# Edits to a nanobody designed against ribosome-binding factor A

The target was ribosome-binding factor A from a Gemmatimonadota bacterium.

Target sequence: MPHRYRRADRVDALLKQEIARVMREEVKDPRVGFATVMDVASSPDLRHARIYVSVMGTETEKEETLSALRSASGFVRARVGEEITLKHLPELHFELDRSLEKAARIDAILGGRRTPDPSEE

Starting nanobody, numbered sequentially along the chain: QVQLQESGGGLVQAGGSLRLSCAASGRTSSLRAMGWFRQAPGKEREFVATVNVRKDATVYADFVKGRFTLSRDNAKNMVYLQMNSLKPEDTAVYYCGAGRSTSEVLYANVYQYWGQGTQVTVSS

Structure prediction before any mutation:
């Protein structure tokens, strides 16, 4: 239910920046492969956020990465909460973004700021 | 700290080959990714290829199209970029970068350590 285009865009942008930083700087699980945060979509009430992650590699590496990020979601949320001041910090739900696999490995990043599927044009 | 030293650049004819090397020294145990970026005059630094130094998994930019191969010597913290079928548009300064994470490796700003660069010039 998208009722807050401008406010949700700001929250999603802040979350994307901080989640990517925490993943890069603080998540140490070796199962995390070549992962890129593509987009963040928070729910209207800001209780939940979907984190779309592109993972490069084999299907096994993708599943291992996603599993590692999901088991780290509480840790990531806590670390994000130390840097962002929100009334509600959403629960984080990591999802695999497959758009880079289908179009071009770099093109999805350039073509779709907030859309997880620029590849099917 | 980590120091990176590139070598292997030079002048080559179109269709030719070069092999770039990057040696990492210092506190290398924290490194998780090592790779190559390139920068042509007046352009942004562009991702070429990177390897996960713990698993030897590699990723390549789309323009590589199988022409370049990234490999690693595990014992020596060395990465090599074998560049075949070189084209004039591959002309650039090639930089070795190293980072402590495998996340966001397509972006130059996530690599903490850089070499000085080595020039590759491909003549027509």
């Amino acid at each position: 239910m998208p009722h807050r285009y401008r406010r949700a865009d700001r929250v999603d942008a802040l979350l994307k920046q901080e989640i990517a930083r925490v993943m890069r700087e603080e998540v140490k699980d070796p199962r995390v492969g070549f992962a890129t945060v593509m987009d963040v979509a928070s729910s209207p009430d800001l209780r939940h956020a979907r984190i779309y992650v592109s993972v490069m590699g084999t299907e096994t590496e993708k599943e291992e990465t996603l599993s590692a990020l999901r088991s780290a979601s509480g840790f990531v949320r806590a670390r994000v909460g130390e840097e962002i001041t929100l009334k509600h910090l959403p629960e984080l739900h990591f999802e695999l973004d497959r758009s880079l696999e289908k179009a071009a490995r770099i093109d999805a990043i350039l073509g779709g700021r907030r859309t997880p599927d620029p590849s099917e044009e | 700290q980590v120091q990176l030293q590139e070598s292997g650049g030079g002048l080559v004819q179109a269709g030719g080959s070069l092999r770039l090397s990057c040696a990492a020294s210092g506190r290398t145990s924290s490194l998780r990714a090592m790779g190559w970026f390139r920068q042509a005059p007046g352009k942004e630094r562009e991702f070429v290829a990177t390897v996960n130094v713990r698993k030897d998994a590699t990723v390549y930019a789309d323009f590589v199209k199988g022409r370049f191969t990234l490999s690693r010597d595990n014992a020596k913290n060395m990465v090599y970029l074998q560049m075949n079928s070189l084209k004039p548009e591959d002309t650039a300064v090639y930089y070795c970068g190293a980072g402590r994470s495998t996340s966001e490796v397509l972006y130059a700003n996530v690599y903490q350590y850089w070499g000085q660069g080595t020039q590759v010039t491909v003549s027509s």

Nothing here rests on binding measurements; all structures and outcomes were computed.

Variant 1. V51Y+E104S changed Val51 in CDR2, which grazed target Phe34, and Glu104 in CDR3, which lay against target Thr36 and hydrogen-bonded to the backbone of Ala35 and Val37 in the same strand. The variant ranked worse than its parent, the starting design. No reliable complex was modelled. Serine may have been too short to replace glutamate along the strand, though the bulky tyrosine could also have been responsible.

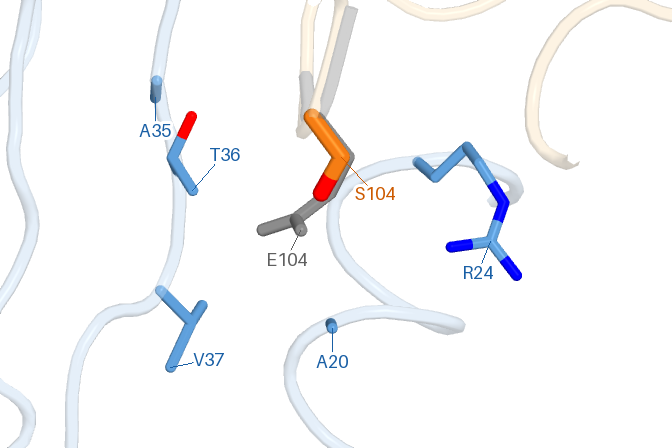
E104S on the parent's pose, with the old side chain gray, the new one orange and target residues, including Ala35, Thr36 and Val37, blue. In every panel, a dashed line is a polar contact in that particular model; the text follows the consensus of the predictions, so the two can differ.

Variant 2. T50F+S103T+E104Y+Y107F replaced Glu104 together with Thr50, which rested on target Phe34, Ser103, which met target Arg24, and Tyr107, which brushed target Thr36. The predicted effect was negative, and the binder's placement was uncertain. Aromatic rings at positions 50 and 104 may have crowded the interface.

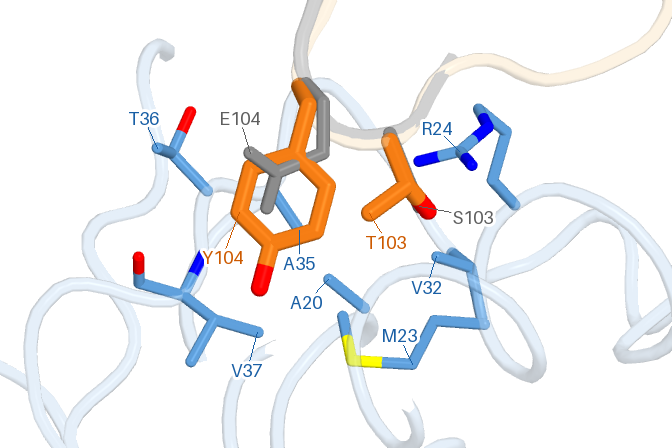
E104Y+S103T on the parent's pose, near target Met23, Arg24 and Ala35 to Val37.

Variant 3. T58L+V59Y+S101W+Y107V altered two marginal contacts, Thr58 near target Phe34 and Tyr107 near target Thr36. It also replaced Val59, which lay on target Phe34 and Met56, and Ser101, which touched target Arg24 and hydrogen-bonded to its backbone. The variant underperformed in silico and gave no dependable pose. Exchanging a small hydrogen-bonding serine for tryptophan was one plausible cause.

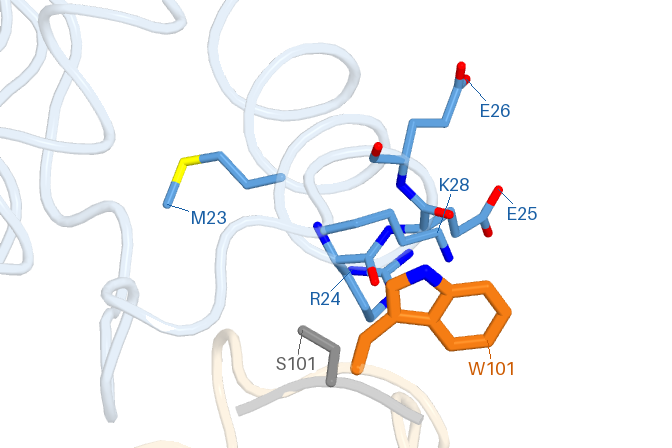
S101W on the parent's pose, beside target Met23 to Glu26 and Lys28.

Variant 4. V59Q+S103N changed the valine against target Phe34 and Met56 and the serine against target Arg24. The pair was predicted to be deleterious. New contacts could not be assigned, but polar glutamine probably suited the hydrophobic patch poorly, and asparagine may have fitted less well than serine.

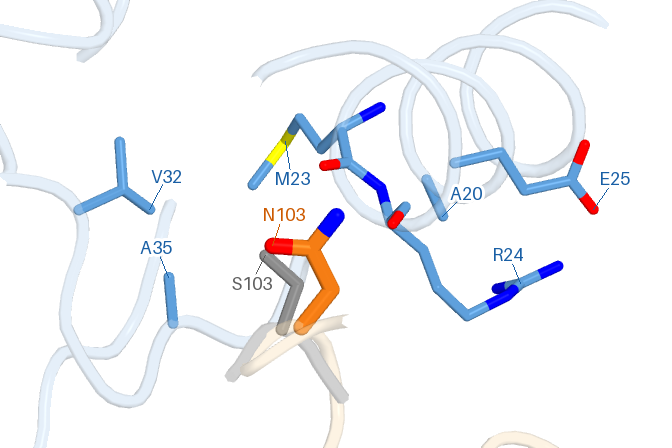
S103N on the parent's pose, near target Met23, Arg24 and Val32.

Variant 5. T50N+V51S+N52G+S101H replaced Thr50 and Asn52, both against target Phe34, the more peripheral Val51, and Ser101 at target Arg24. It ranked worse, with no well-defined complex. The CDR2 edits may have removed packing around the target's aromatic ring, while histidine may have failed to reproduce the serine's hydrogen bond.

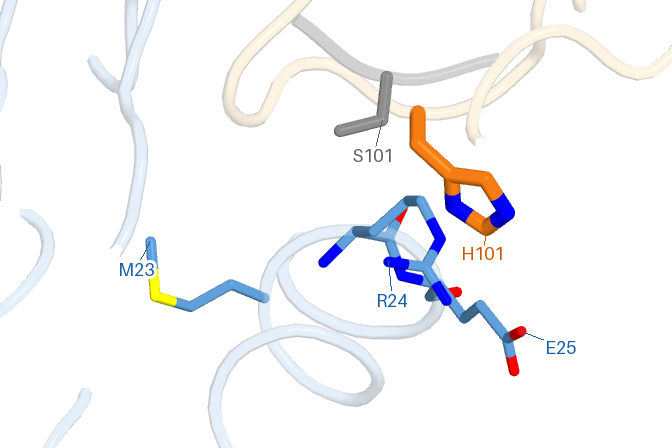
S101H on the parent's pose, beside target Met23, Arg24 and Glu25.

Variant 6. S103T added a methyl group to the CDR3 serine lying against target Arg24. This variant outperformed the parent in silico and replaced it. The pose shifted, and Thr103 contacted both Met23 and Arg24 of the target helix. The methyl probably supplied extra nonpolar packing with little added bulk, a benefit evidently masked by the other edits in variant 2.

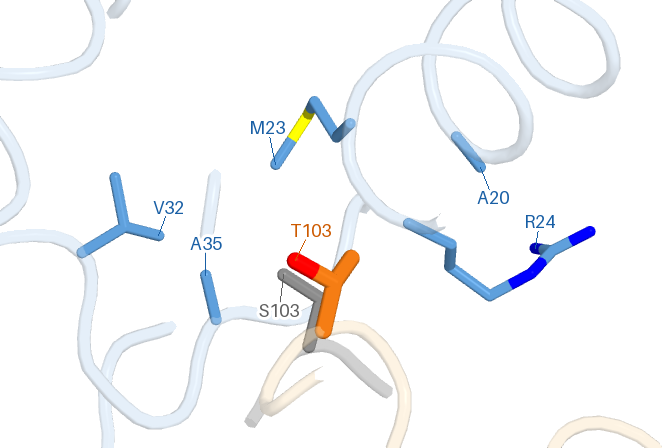
S103T among target Ala20, Met23, Arg24, Val32 and Ala35.

Variant 7. T50S removed a methyl group from the CDR2 threonine resting on target Phe34. Its predicted effect was negative. The binder could no longer be placed reliably, suggesting that even this small nonpolar surface mattered against the ring.

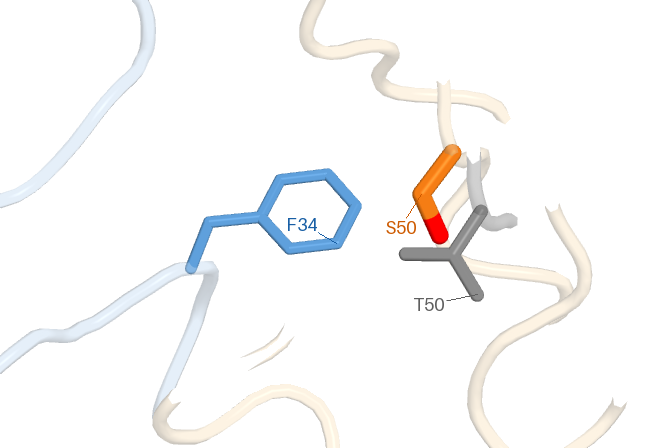
T50S beside target Phe34.

Variant 8. T58L+Y107N changed two residues that only skimmed the target, at its Phe34 and Thr36 respectively. The combination was predicted to be neutral and was not kept. Leu58 remained a marginal contact and Asn107 had no persistent partner, so neither position appeared to contribute much in this pose.

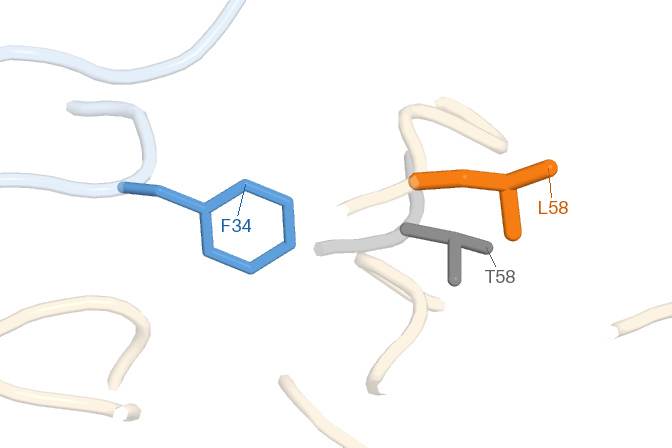
T58L near target Phe34.

Variant 9. R54K+A57S+Y107F+N109Q altered the edge of the interface. Arg54 had grazed target Pro30, Ala57 target Phe34 and Glu61, and Tyr107 target Thr36, while Asn109 had no stable contact. The variant ranked better and became the parent. Ser57 formed a hydrogen bond to target Glu61, Phe107 still brushed target Thr36, and Lys54 and Gln109 had no lasting contacts. The pairing of hydroxyl and carboxylate was the likeliest explanation, although no variant isolated it.

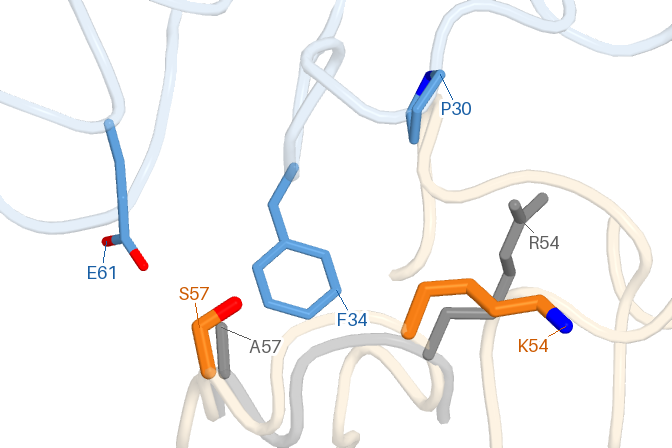
A57S+R54K with target Pro30, Phe34 and Glu61.

Variant 10. S30D+G99A changed Ser30 in CDR1 and Gly99 in CDR3, neither of which consistently touched the target. The predicted effect was strongly positive, and both edits were carried forward. Neither new residue made a stable contact, but the pose shifted and the framework gained some. Binder Phe47 met target Ile106, while binder Asp62 lay against target Ala104 and hydrogen-bonded to the backbone of target Ile106. Alanine may have stiffened CDR3, or aspartate may have complemented the target's basic residues at a distance; the contacts did not show which edit mattered.

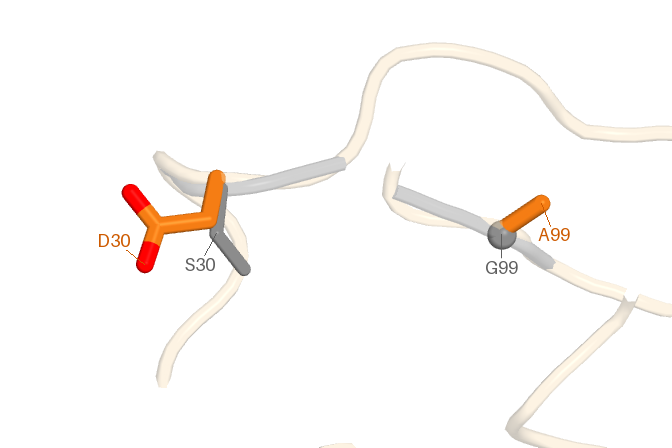
S30D+G99A, with the earlier binder laid onto the new pose and no target residue close enough to draw.

Variant 11. A33E replaced a CDR1 alanine in light contact with target Phe34. It ranked far worse than the parent and yielded no trustworthy pose. A long, charged side chain probably could not be accommodated beside the hydrophobic ring.

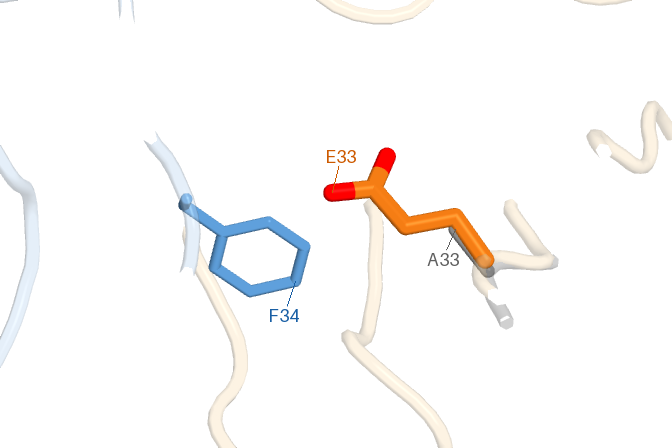
A33E on the parent's pose, beside target Phe34.

Variant 12. F107W enlarged a CDR3 ring that, in the parent, rested on target Leu110 and Arg113. The edit was predicted to be deleterious. Trp107 held no stable contact, the pose shifted, and binder Phe47 and Asp62 lost their contacts with target Ile106 and Ala104. The larger indole was probably incompatible with the orientation that brought the framework against this region.

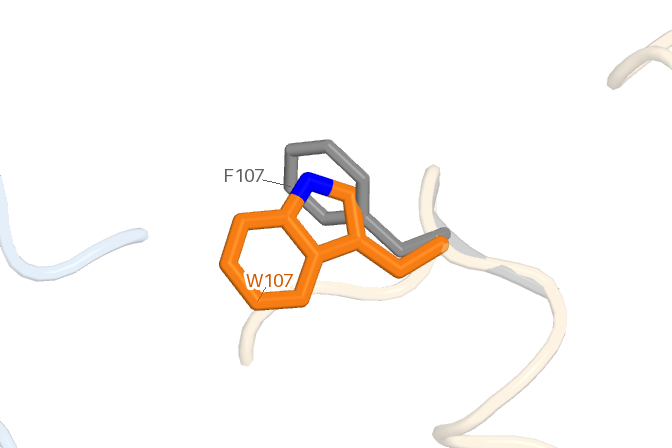
F107W, with the earlier binder laid onto the new pose and no target residue within drawing range.

Variant 13. S101G+L106M removed the serine side chain at target Arg24 and replaced binder Leu106, which nestled against Ile106, Ile109 and Leu110 of a target helix. The variant underperformed by a wide margin in silico, and its interface could not be modelled with confidence. Glycine lacks the hydroxyl and may have loosened the loop, while flexible methionine may have fitted the helix less well than branched leucine. Their effects were not separated.

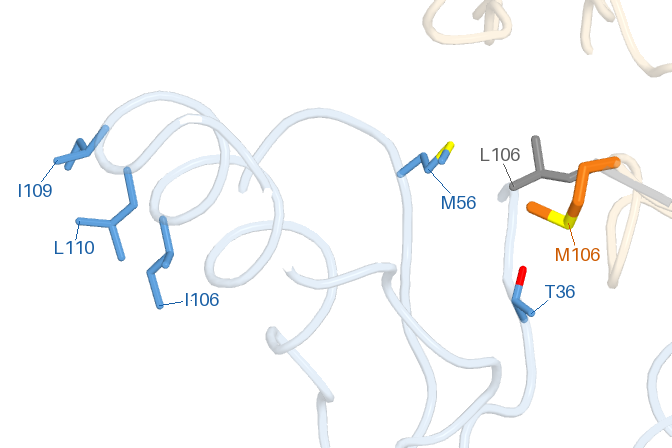
L106M with target Thr36, Met56, Ile106, Ile109 and Leu110.

Variant 14. S101R+T103S+V105I+L106V changed four CDR3 contacts: Ser101 on target Arg24, Thr103 on target Met23 and Arg24, Val105 on target Phe34, and Leu106 on the hydrophobic helix face. The set was predicted to be strongly deleterious. No reliable pose emerged. Repulsion between the new arginine and target Arg24 may have contributed, as may the resizing of three packed side chains.

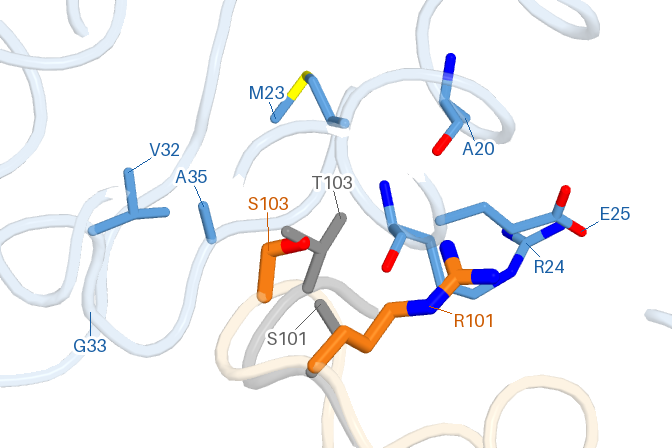
S101R+T103S on the parent's pose, near target Met23, Arg24, Glu25 and Val32.

Variant 15. T103S alone restored the original serine in place of the threonine on target Met23 and Arg24. It ranked worse, and the parent was retained. Ser103 still touched both residues, and binder Phe107 gained a contact with target Thr36, so lost contacts did not explain the result. Together with variant 6, it suggested that threonine filled the site more snugly or steadied the loop.

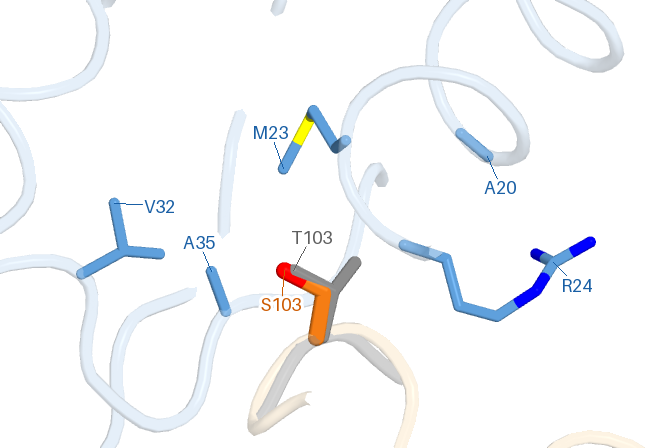
T103S among target Ala20, Met23, Arg24, Val32 and Ala35.

The best design overall was variant 10, which carried S30D+R54K+A57S+G99A+S103T+Y107F+N109Q. It ranked far better than the starting nanobody, and its interface was predicted with confidence.

Final sequence: QVQLQESGGGLVQAGGSLRLSCAASGRTSDLRAMGWFRQAPGKEREFVATVNVKKDSTVYADFVKGRFTLSRDNAKNMVYLQMNSLKPEDTAVYYCGAARSTTEVLFAQVYQYWGQGTQVTVSS

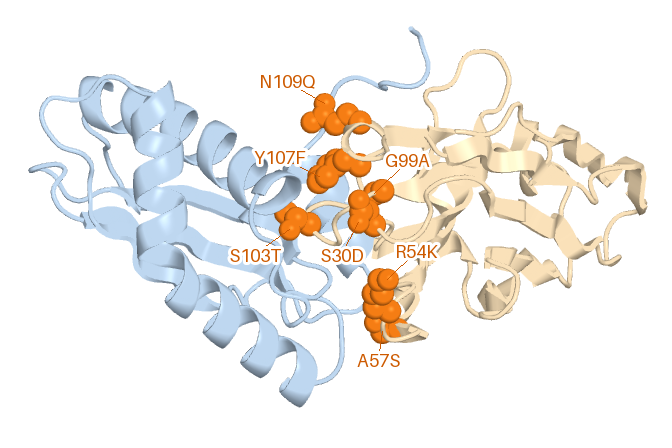
The final complex, with the target pale blue, the binder pale orange and side chains that differ from the start as orange spheres.

The predictions favored a CDR3 running along the target strand, with binder Thr102 and Glu104 pairing backbone to backbone with target Ala35, and Glu104 also forming a salt bridge to target Arg24. Beside that arginine, which binder Val110 also touched, they favored small hydroxyl side chains: serine at 101 and threonine at 103. Target Phe34 was best surrounded by the binder's compact Ala33, Thr50, Asn52, Val59 and Val105. At the polar rim, binder Lys55 and Ser57 paired with target Glu64 and Glu61 respectively. The target helix around Ile106 to Leu110 was met by the binder's hydrophobic Phe47, Leu106 and Phe107, and by backbone hydrogen bonds involving binder Asp62, despite the like charge of target Asp107 nearby. The framework contacts appeared with the joint introduction of binder Asp30 and Ala99.

In the binder, the predictions disfavored glutamate at 33, serine at 50 or 103, and tryptophan at 107. They also argued against replacing Val59, Ser101, Glu104 or Leu106, although that evidence came only from combined edits.